# Redesigning an antibody Fv against a Bradyrhizobium helix-turn-helix protein

The target is a helix-turn-helix domain-containing protein from Bradyrhizobium, possibly a single domain of it: MDQQKLDRAIGRRLKTLRTQAGMTLNELAGRSGVSRAMIGRVERAQSSATAALLNKLCAALDVTLSDVVALAEKPPERLVRLGG

The starting binder pairs heavy and light variable domains: VH: EVQLQESGPSLVKPSQTLSLTCSVTGDSVSEGLWSWIRKFPGNKLEYMGYIYLSGSTLYHPSLKSRISITRDTSKNQYYLQLNSVTTEDTATYYCASGWGIVWGAGTTVTVSS VL: DIVLTQSPATLSVTPGDSVSLSCRASQSISSWLHWYQQKSHESPRLLIKYATTLESGIPSRFSGSGSGTDFTLSINSVETEDFGMYFCQQVKTRLKTFGGGTKLEIK

Computed backbone of the complex, before any changes:
């Protein structure tokens, strides 16, 4: 997987989920404990999100990490078996 | 400018399955979170459940034995199935983006013999 | 589950009056509450997000306040187009719930 392509997909999905939740960047920052500036950079794919940062954002958006990173692309075989 | 429109039967008999379609324009059902909400006679609203961008679902506990929410990303639609309906399922059914930020027009379904 | 209790059930007013509608949560939901208006034969319309944030396109005569368990929707100088149902919704928990509604009607 191209890291820039993954970063763009994650950023787009986080922005979509945030706007569907009716949150401004400031509101998501307050609820997640992630700075407004960092959320903005992640949404624009100007920074790669760590798993820890994504977990904070996902908790505030009431979604799972796998919901945000689930792309049409398949993960490596061993990762696919984690949930079942 | 996301728009949602429900379609399906207006009359369903008890014990049958209620099947509804939500057609979405202005955004992709493969992205984000999409929900079904219903309004009973007497103006009570109930959040029935939703489907995530991953395809995972969450359902109201009282409905989880009877409800299924699915999607067809090639048609940009998502669906509600509610099995074994009774007259208590008579309601106006809405599809909505996210937790209810944008709502469809609603479709009234009567369950009657 | 979080129960939202709206009061009063019905509020009869004359256009030009200012009113307040109450929503109480059975446990704290911080500011995780939305307000909707629904007129006859229409879908719900979002008015206020997260207790206090006015949705784009909603007249400034609407405002929201409160946090924790007690929330208020205020309408300054009710207009004839404001009559209808008003619902609160909590969005703190995974299962979102609605209040029972307040009907705003002409006196």
């Amino acid at each position: 997987m191209d890291q820039q392509k993954l970063d763009r997909a994650i950023g787009r999905r986080l922005k979509t989920l945030r706007t569907q939740a009716g949150m401004t960047l400031n509101e998501l920052a307050g609820r997640s404990g992630v700075s407004r500036a960092m959320i903005g950079r992640v949404e624009r794919a100007q920074s790669s999100a760590t798993a820890a940062l994504l977990n904070k954002l996902c908790a505030a958006l009431d979604v799972t990490l796998s919901d945000v990173v689930a792309l049409a692309e398949k993960p490596p075989e061993r990762l696919v078996r984690l949930g079942g | 400018e996301v728009q949602l429109q429900e379609s399906g039967p207006s009359l369903v008999k008890p014990s049958q399955t209620l099947s509804l379609t939500c057609s979405v324009t202005g955004d992709s059902v493969s992205e984000g979170l999409w929900s079904w909400i219903r309004k009973f006679p007497g103006n009570k609203l109930e959040y029935m459940g939703y489907i995530y961008l991953s395809g995972s679902t969450l359902y109201h506990p009282s409905l989880k034995s009877r409800i299924s929410i699915t999607r067809d990303t090639s048609k940009n639609q998502y669906y509600l199935q509610l099995n074994s309906v009774t007259t208590e399922d008579t309601a106006t059914y809405y599809c909505a983006s996210g937790w209810g930020i944008v709502w469809g027009a609603g479709t009234t379904v009567t369950v009657s013999s | 589950d979080i129960v939202l209790t709206q009061s009063p059930a019905t509020l009869s007013v004359t256009p030009g009056d200012s009113v307040s509608l109450s929503c109480r949560a059975s446990q704290s939901i911080s500011s995780w509450l939305h307000w909707y208006q629904q007129k006859s034969h229409e879908s719900p319309r979002l008015l206020i997000k997260y207790a206090t944030t006015l949705e784009s396109g909603i007249p400034s005569r609407f405002s929201g306040s409160g946090s924790g368990t007690d929330f208020t929707l205020s309408i300054n100088s009710v207009e004839t187009e404001d009559f209808g149902m008003y619902f609160c919704q909590q969005v703190k928990t995974r299962l979102k719930t609605f209040g029972g509604g307040t009907k705003l009607e002409i006196k």

The site is mostly helical. Target A21, M23 and L61 offer nonpolar surface to heavy W99 and light W32 and Y50. Target D62, in a loop, forms salt bridges with light R94 and K96, while target E27 and D67 accept hydrogen bonds from light T53 and heavy S54, respectively.

Binder residues are labelled heavy or light, and numbering is sequential along each chain. All structures and outcomes here are computed, and none has been measured. Each round mutates the current lead, initially the starting design.

## Round 1

It would seem that heavy G32→D with heavy L53→R leaves predicted affinity far lower. In the lead, heavy G32 grazes target T16, L17 and Q20, and heavy L53 rests against target R13 and D67. The variant cannot be placed reliably. Aspartate may crowd the glycine's space, or arginine may repel target R13, but their effects cannot be separated. Neither is kept.

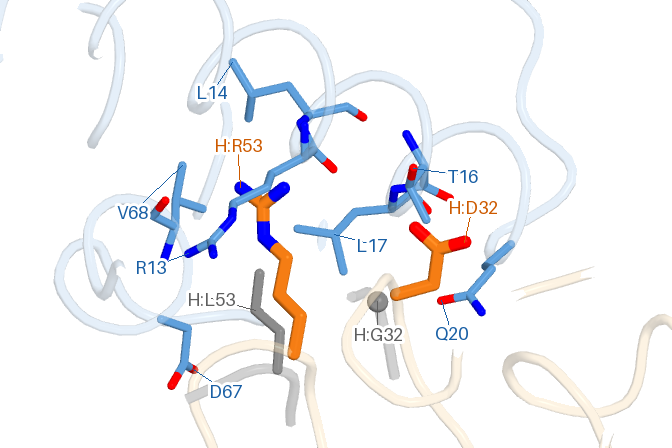
Heavy G32→D and L53→R, overlaid on the earlier pose near target R13, Q20 and D67, with old side chains gray, new ones orange and target residues blue. Throughout, dashed lines are the polar contacts of just the one model drawn; only those that persist from model to model count as bonds in the text.

## Round 2

The light R94→E variant is predicted to bind less strongly than the current lead. The arginine lies against target D62 and forms a salt bridge with it. No dependable pose emerges for the variant, but glutamate would plausibly turn attraction into repulsion. Arginine stays.

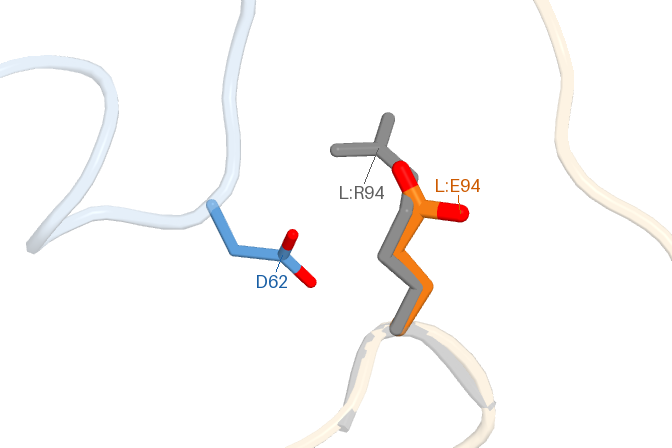
Light R94→E, overlaid on the earlier pose beside target D62.

## Round 3

Heavy S56→D with heavy G98→R: a worse predicted binder. Heavy S56 only brushes target D67, as heavy G98 does target Q20, and the variant's pose is uncertain. An acid near target D67 or a bulky charge near target Q20 could be responsible. Both mutations are dropped.

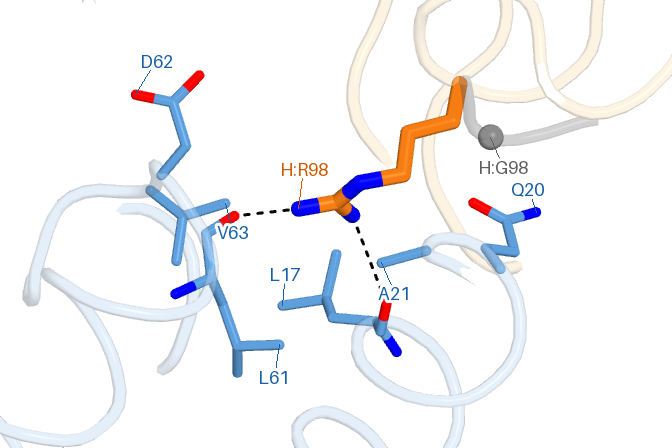
Heavy G98→R with target L17, Q20, A21 and D62.

## Round 4

It would seem that heavy S54→T leaves computed affinity about where it was. Threonine still touches target D67 but lacks serine's hydrogen bond. The pose shifts, giving heavy E31 a salt bridge to target R13 while heavy W99 loses its packing against target L61 and D62. Gains and losses may cancel, and serine stays.

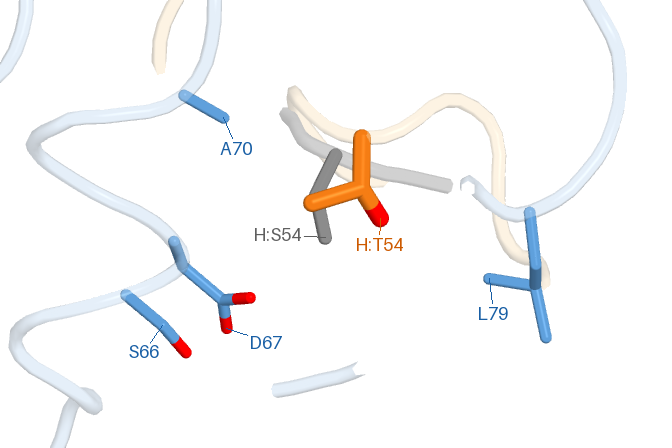
Heavy S54→T with target S66, D67 and A70.

## Round 5

The heavy G98→I variant is predicted to bind far more strongly than the current lead, and replaces it. Glycine skims target Q20 and isoleucine only skims target D62, so direct contact explains little.

The pose moves, however. Heavy E31 gains a salt bridge to target R13 and a backbone hydrogen bond to target Q20, while heavy L33 trades its bond to that glutamine for packing against target V63. Contacts from heavy I101 to target A21 and light S31 to target R31 lapse. A branched, uncharged side chain may settle CDR-H3 into a shape that seats the Fv better.

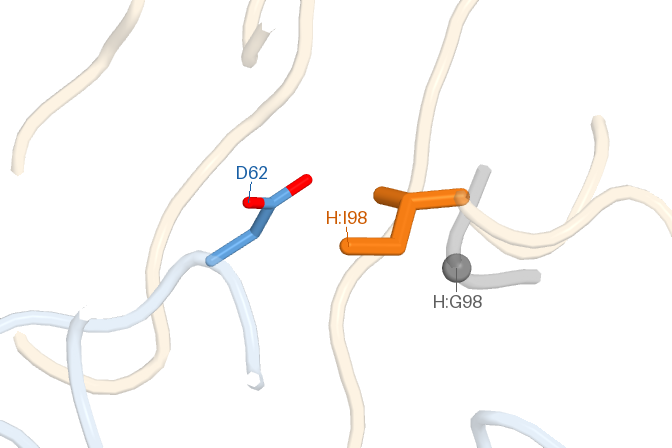
Heavy G98→I beside target D62, with the old binder overlaid on the new pose.

## Round 6

Heavy S56→G: a better predicted binder, and the new lead. Neither residue touches the target consistently, so the contacts do not explain the gain.

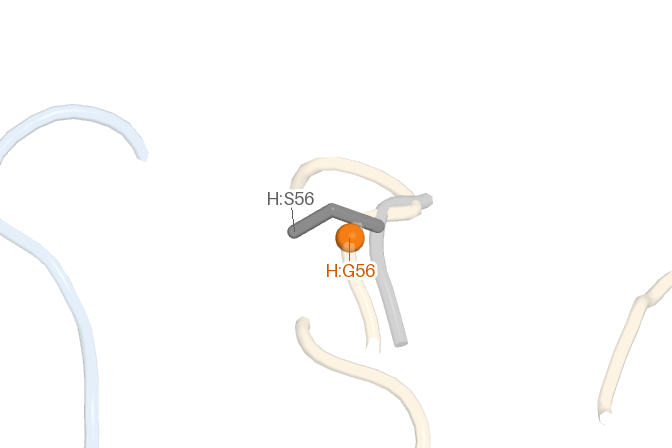
Heavy S56→G, with no target residue near enough to draw.

## Round 7

It would seem that light K96→S leaves modelled affinity far lower. Lysine forms a salt bridge with target D62, which a short, neutral serine cannot reproduce. The variant has no reliable pose, but losing that charge pair is a likely cause. Lysine stays.

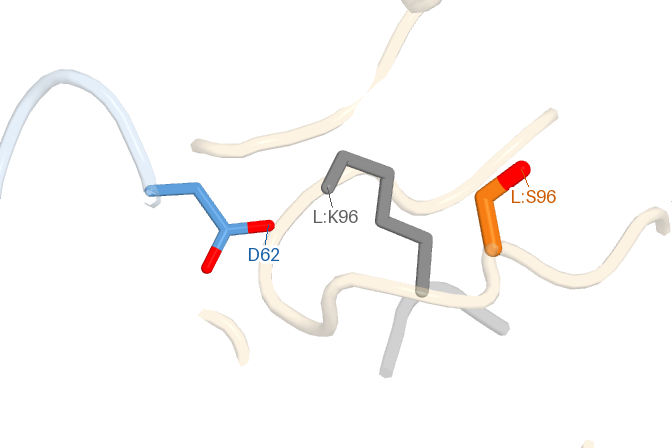
Light K96→S beside target D62.

## Round 8

The heavy S28→P variant is expected to bind about as strongly as the current lead. Neither serine nor proline makes lasting contact with the target from this CDR-H1 position, which may explain the tolerance. The lead is unchanged.

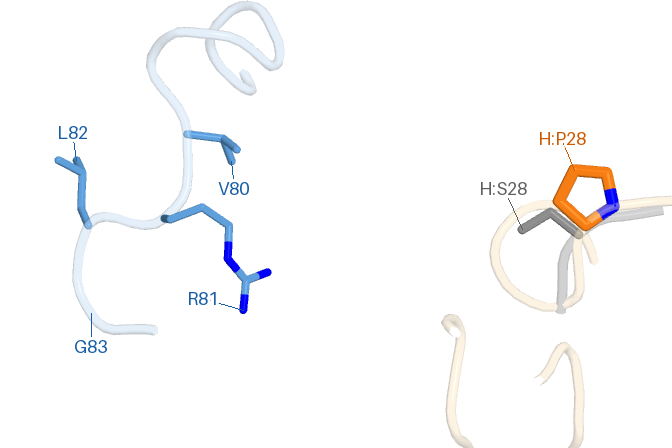
Heavy S28→P with target V80, R81, L82 and G83.

## Round 9

Heavy I101→V with light K96→Y: a far worse predicted binder. Valine, like isoleucine, lightly touches target Q20, A21 and G22. Tyrosine replaces the salt bridge to target D62 with a hydrogen bond. In the shifted pose, light R94 forms a salt bridge with that aspartate, but heavy Y52 loses its packing against target V63 and T64. Round 7 makes the missing lysine the likelier culprit, though neither mutation is isolated. Both are discarded.

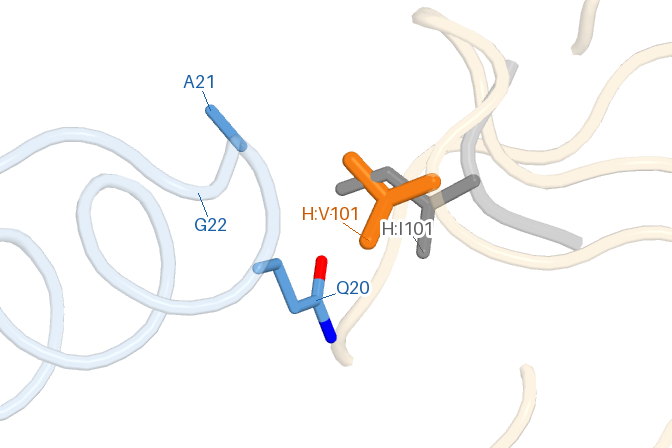
Heavy I101→V with target Q20, A21 and G22.

## Round 10

It would seem that heavy G32→A with heavy Y52→I leaves predicted affinity far lower. Alanine grazes target Q20 just as glycine does. Heavy Y52 lies against target V63 and T64, whereas isoleucine meets target D67 instead. Hydrogen bonds from heavy Y50 to the target D62 backbone and from the heavy L53 backbone to target D67 disappear. Losing the aromatic ring may unseat CDR-H2, although alanine could also contribute. Neither is kept.

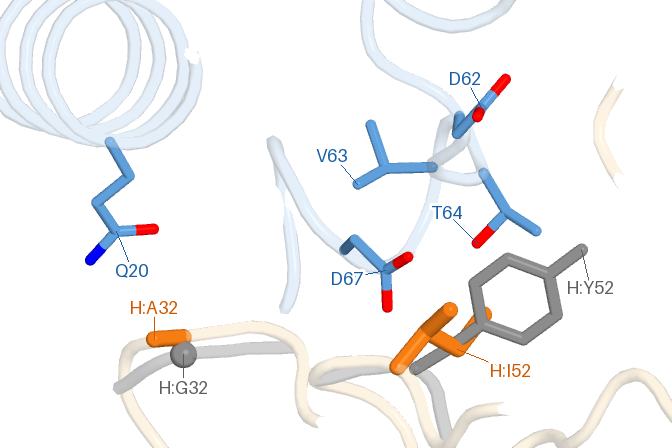
Heavy G32→A and Y52→I with target Q20, V63, T64 and D67.

## Round 11

The heavy W99→F variant is predicted to bind about as strongly as the current lead. Either ring covers target A21, M23, L61 and D62, suggesting that the smaller one suffices. Heavy I101 settles against target A21 and G22, and heavy D27 gains a hydrogen bond to target Q20, without clear net benefit. The lead retains tryptophan.

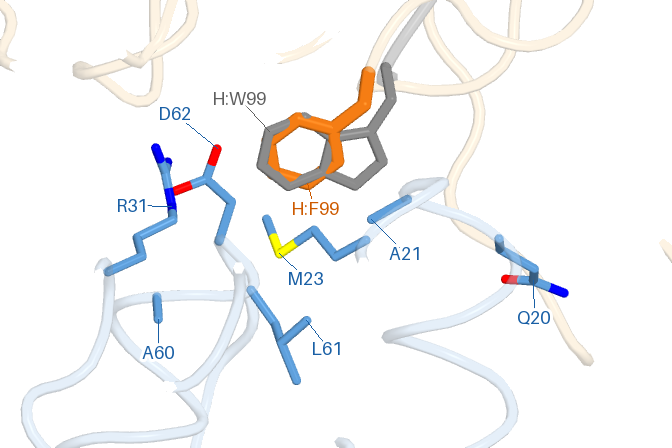
Heavy W99→F with target A21, M23, L61 and D62.

## Round 12

Light R94→W: a far worse predicted binder. In the current lead, arginine lies along target D62 and hydrogen-bonds to the target V63 backbone. Tryptophan makes only glancing contact with target D62 and is rejected. Together with round 2, this suggests a need for a flexible, positively charged hydrogen-bond donor.

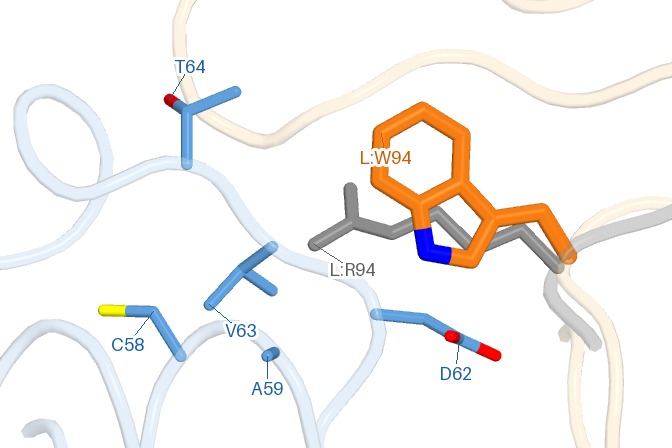
Light R94→W with target D62, V63 and T64.

## Round 13

It would seem that heavy W99→Y with light K92→D leaves computed affinity far lower. Tyrosine hydrogen-bonds to target D62 and the target L61 backbone, but preserves tryptophan's packing only at target A21. Light D92 loses the backbone hydrogen bond that lysine makes to target R31. Heavy Y52, heavy L53 and light R94 also shed contacts. A hydroxyl may suit the nonpolar patch poorly, or the charge reversal may disturb CDR-L3. Both mutations are dropped.

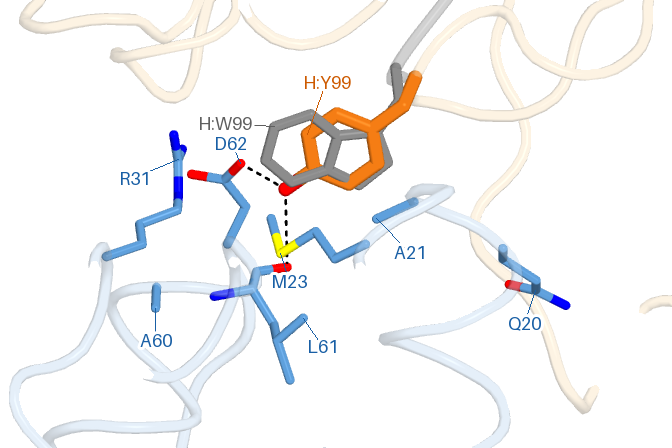
Heavy W99→Y with target A21, M23, L61 and D62.

## Round 14

The heavy S28→T variant is expected to bind about as strongly as the current lead. Like serine and proline, threonine finds no persistent partner on the target. Serine stays.

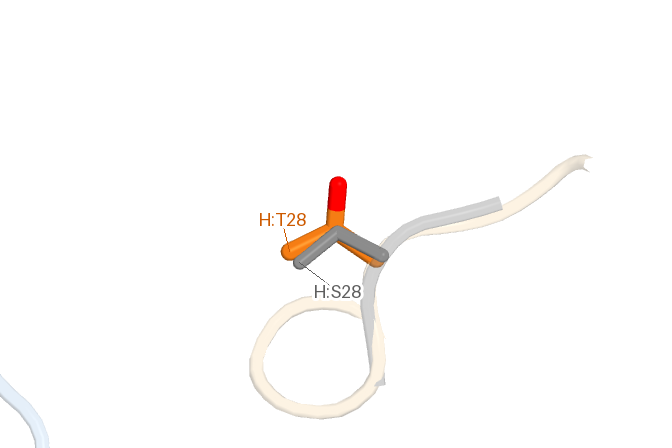
Heavy S28→T, with the old binder overlaid on the new pose and no target residue near enough to draw.

## Round 15

Heavy W99→F with light T53→R: a better predicted binder. Phenylalanine preserves the packing against target A21, M23, L61 and D62. In CDR-L2, arginine replaces threonine's hydrogen bond to target E27 with a salt bridge, rests against target T24 and hydrogen-bonds to the target G22 backbone. Heavy I101 again settles against target A21 and G22, and light W32 gains contact with target G30.

Because heavy W99→F alone is neutral in round 11, the arginine probably supplies the gain, though it might depend on its partner. Both enter the lead.

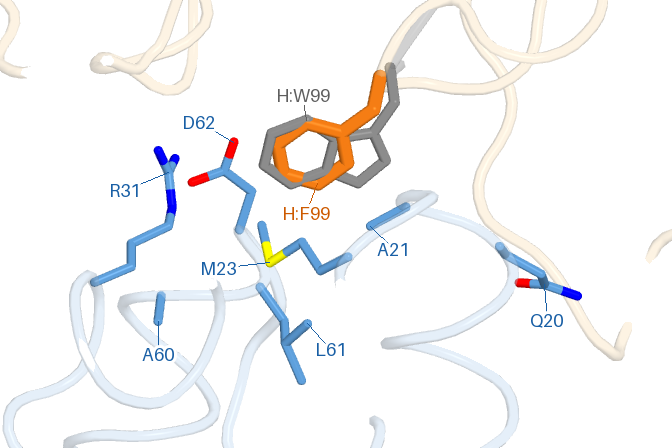
Heavy W99→F with target A21, M23, L61 and D62.

## Round 16

It would seem that heavy G56→S leaves predicted affinity about where it was. Neither residue holds a target contact, although heavy S54 loses a hydrogen bond to target D67. Since this reverses round 6 without clear cost, glycine's advantage may depend on the surrounding sequence. Glycine stays.

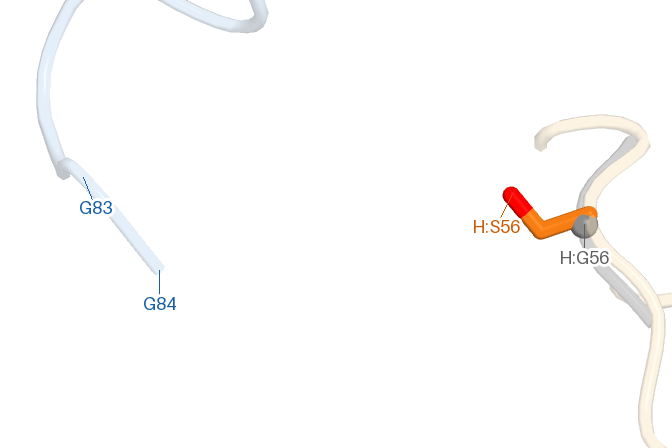
Heavy G56→S with target G83 and G84.

## What the target wants from a binder

The best design carries heavy S56→G, G98→I and W99→F with light T53→R. It has a confidently modelled interface and is predicted to bind far better than the start.

Final sequence: VH: EVQLQESGPSLVKPSQTLSLTCSVTGDSVSEGLWSWIRKFPGNKLEYMGYIYLSGGTLYHPSLKSRISITRDTSKNQYYLQLNSVTTEDTATYYCASIFGIVWGAGTTVTVSS VL: DIVLTQSPATLSVTPGDSVSLSCRASQSISSWLHWYQQKSHESPRLLIKYATRLESGIPSRFSGSGSGTDFTLSINSVETEDFGMYFCQQVKTRLKTFGGGTKLEIK

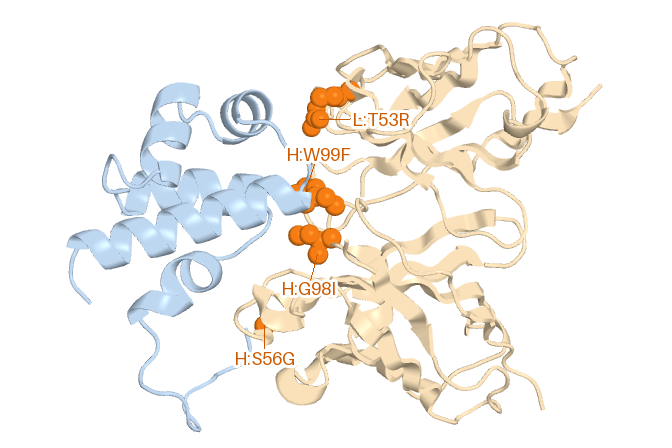
The final complex, with the target pale blue, the binder pale orange and side chains that differ from the start as orange spheres.

The predictions favor positive side chains facing target D62 and E27: lysine at light 96 and arginine at light 94 for the aspartate, and arginine at light 53 for the glutamate. They favor tryptophan or phenylalanine at heavy 99, over target A21, M23 and L61, and isoleucine at heavy 98, which appears to act through the pose. Heavy Y52 seems worth keeping against target V63 and T64, with heavy L53 and S54 engaging target D67. Heavy 28 tolerates the changes tried, and glycine's benefit at heavy 56 is inconsistent.

The predictions most clearly disfavor removing or reversing the positive charges beside target D62. With less certainty, because these mutations come only in pairs, they also disfavor enlarging heavy G32, arginine at heavy 53 or 98, tyrosine at heavy 99, and aspartate at heavy 56 or light 92.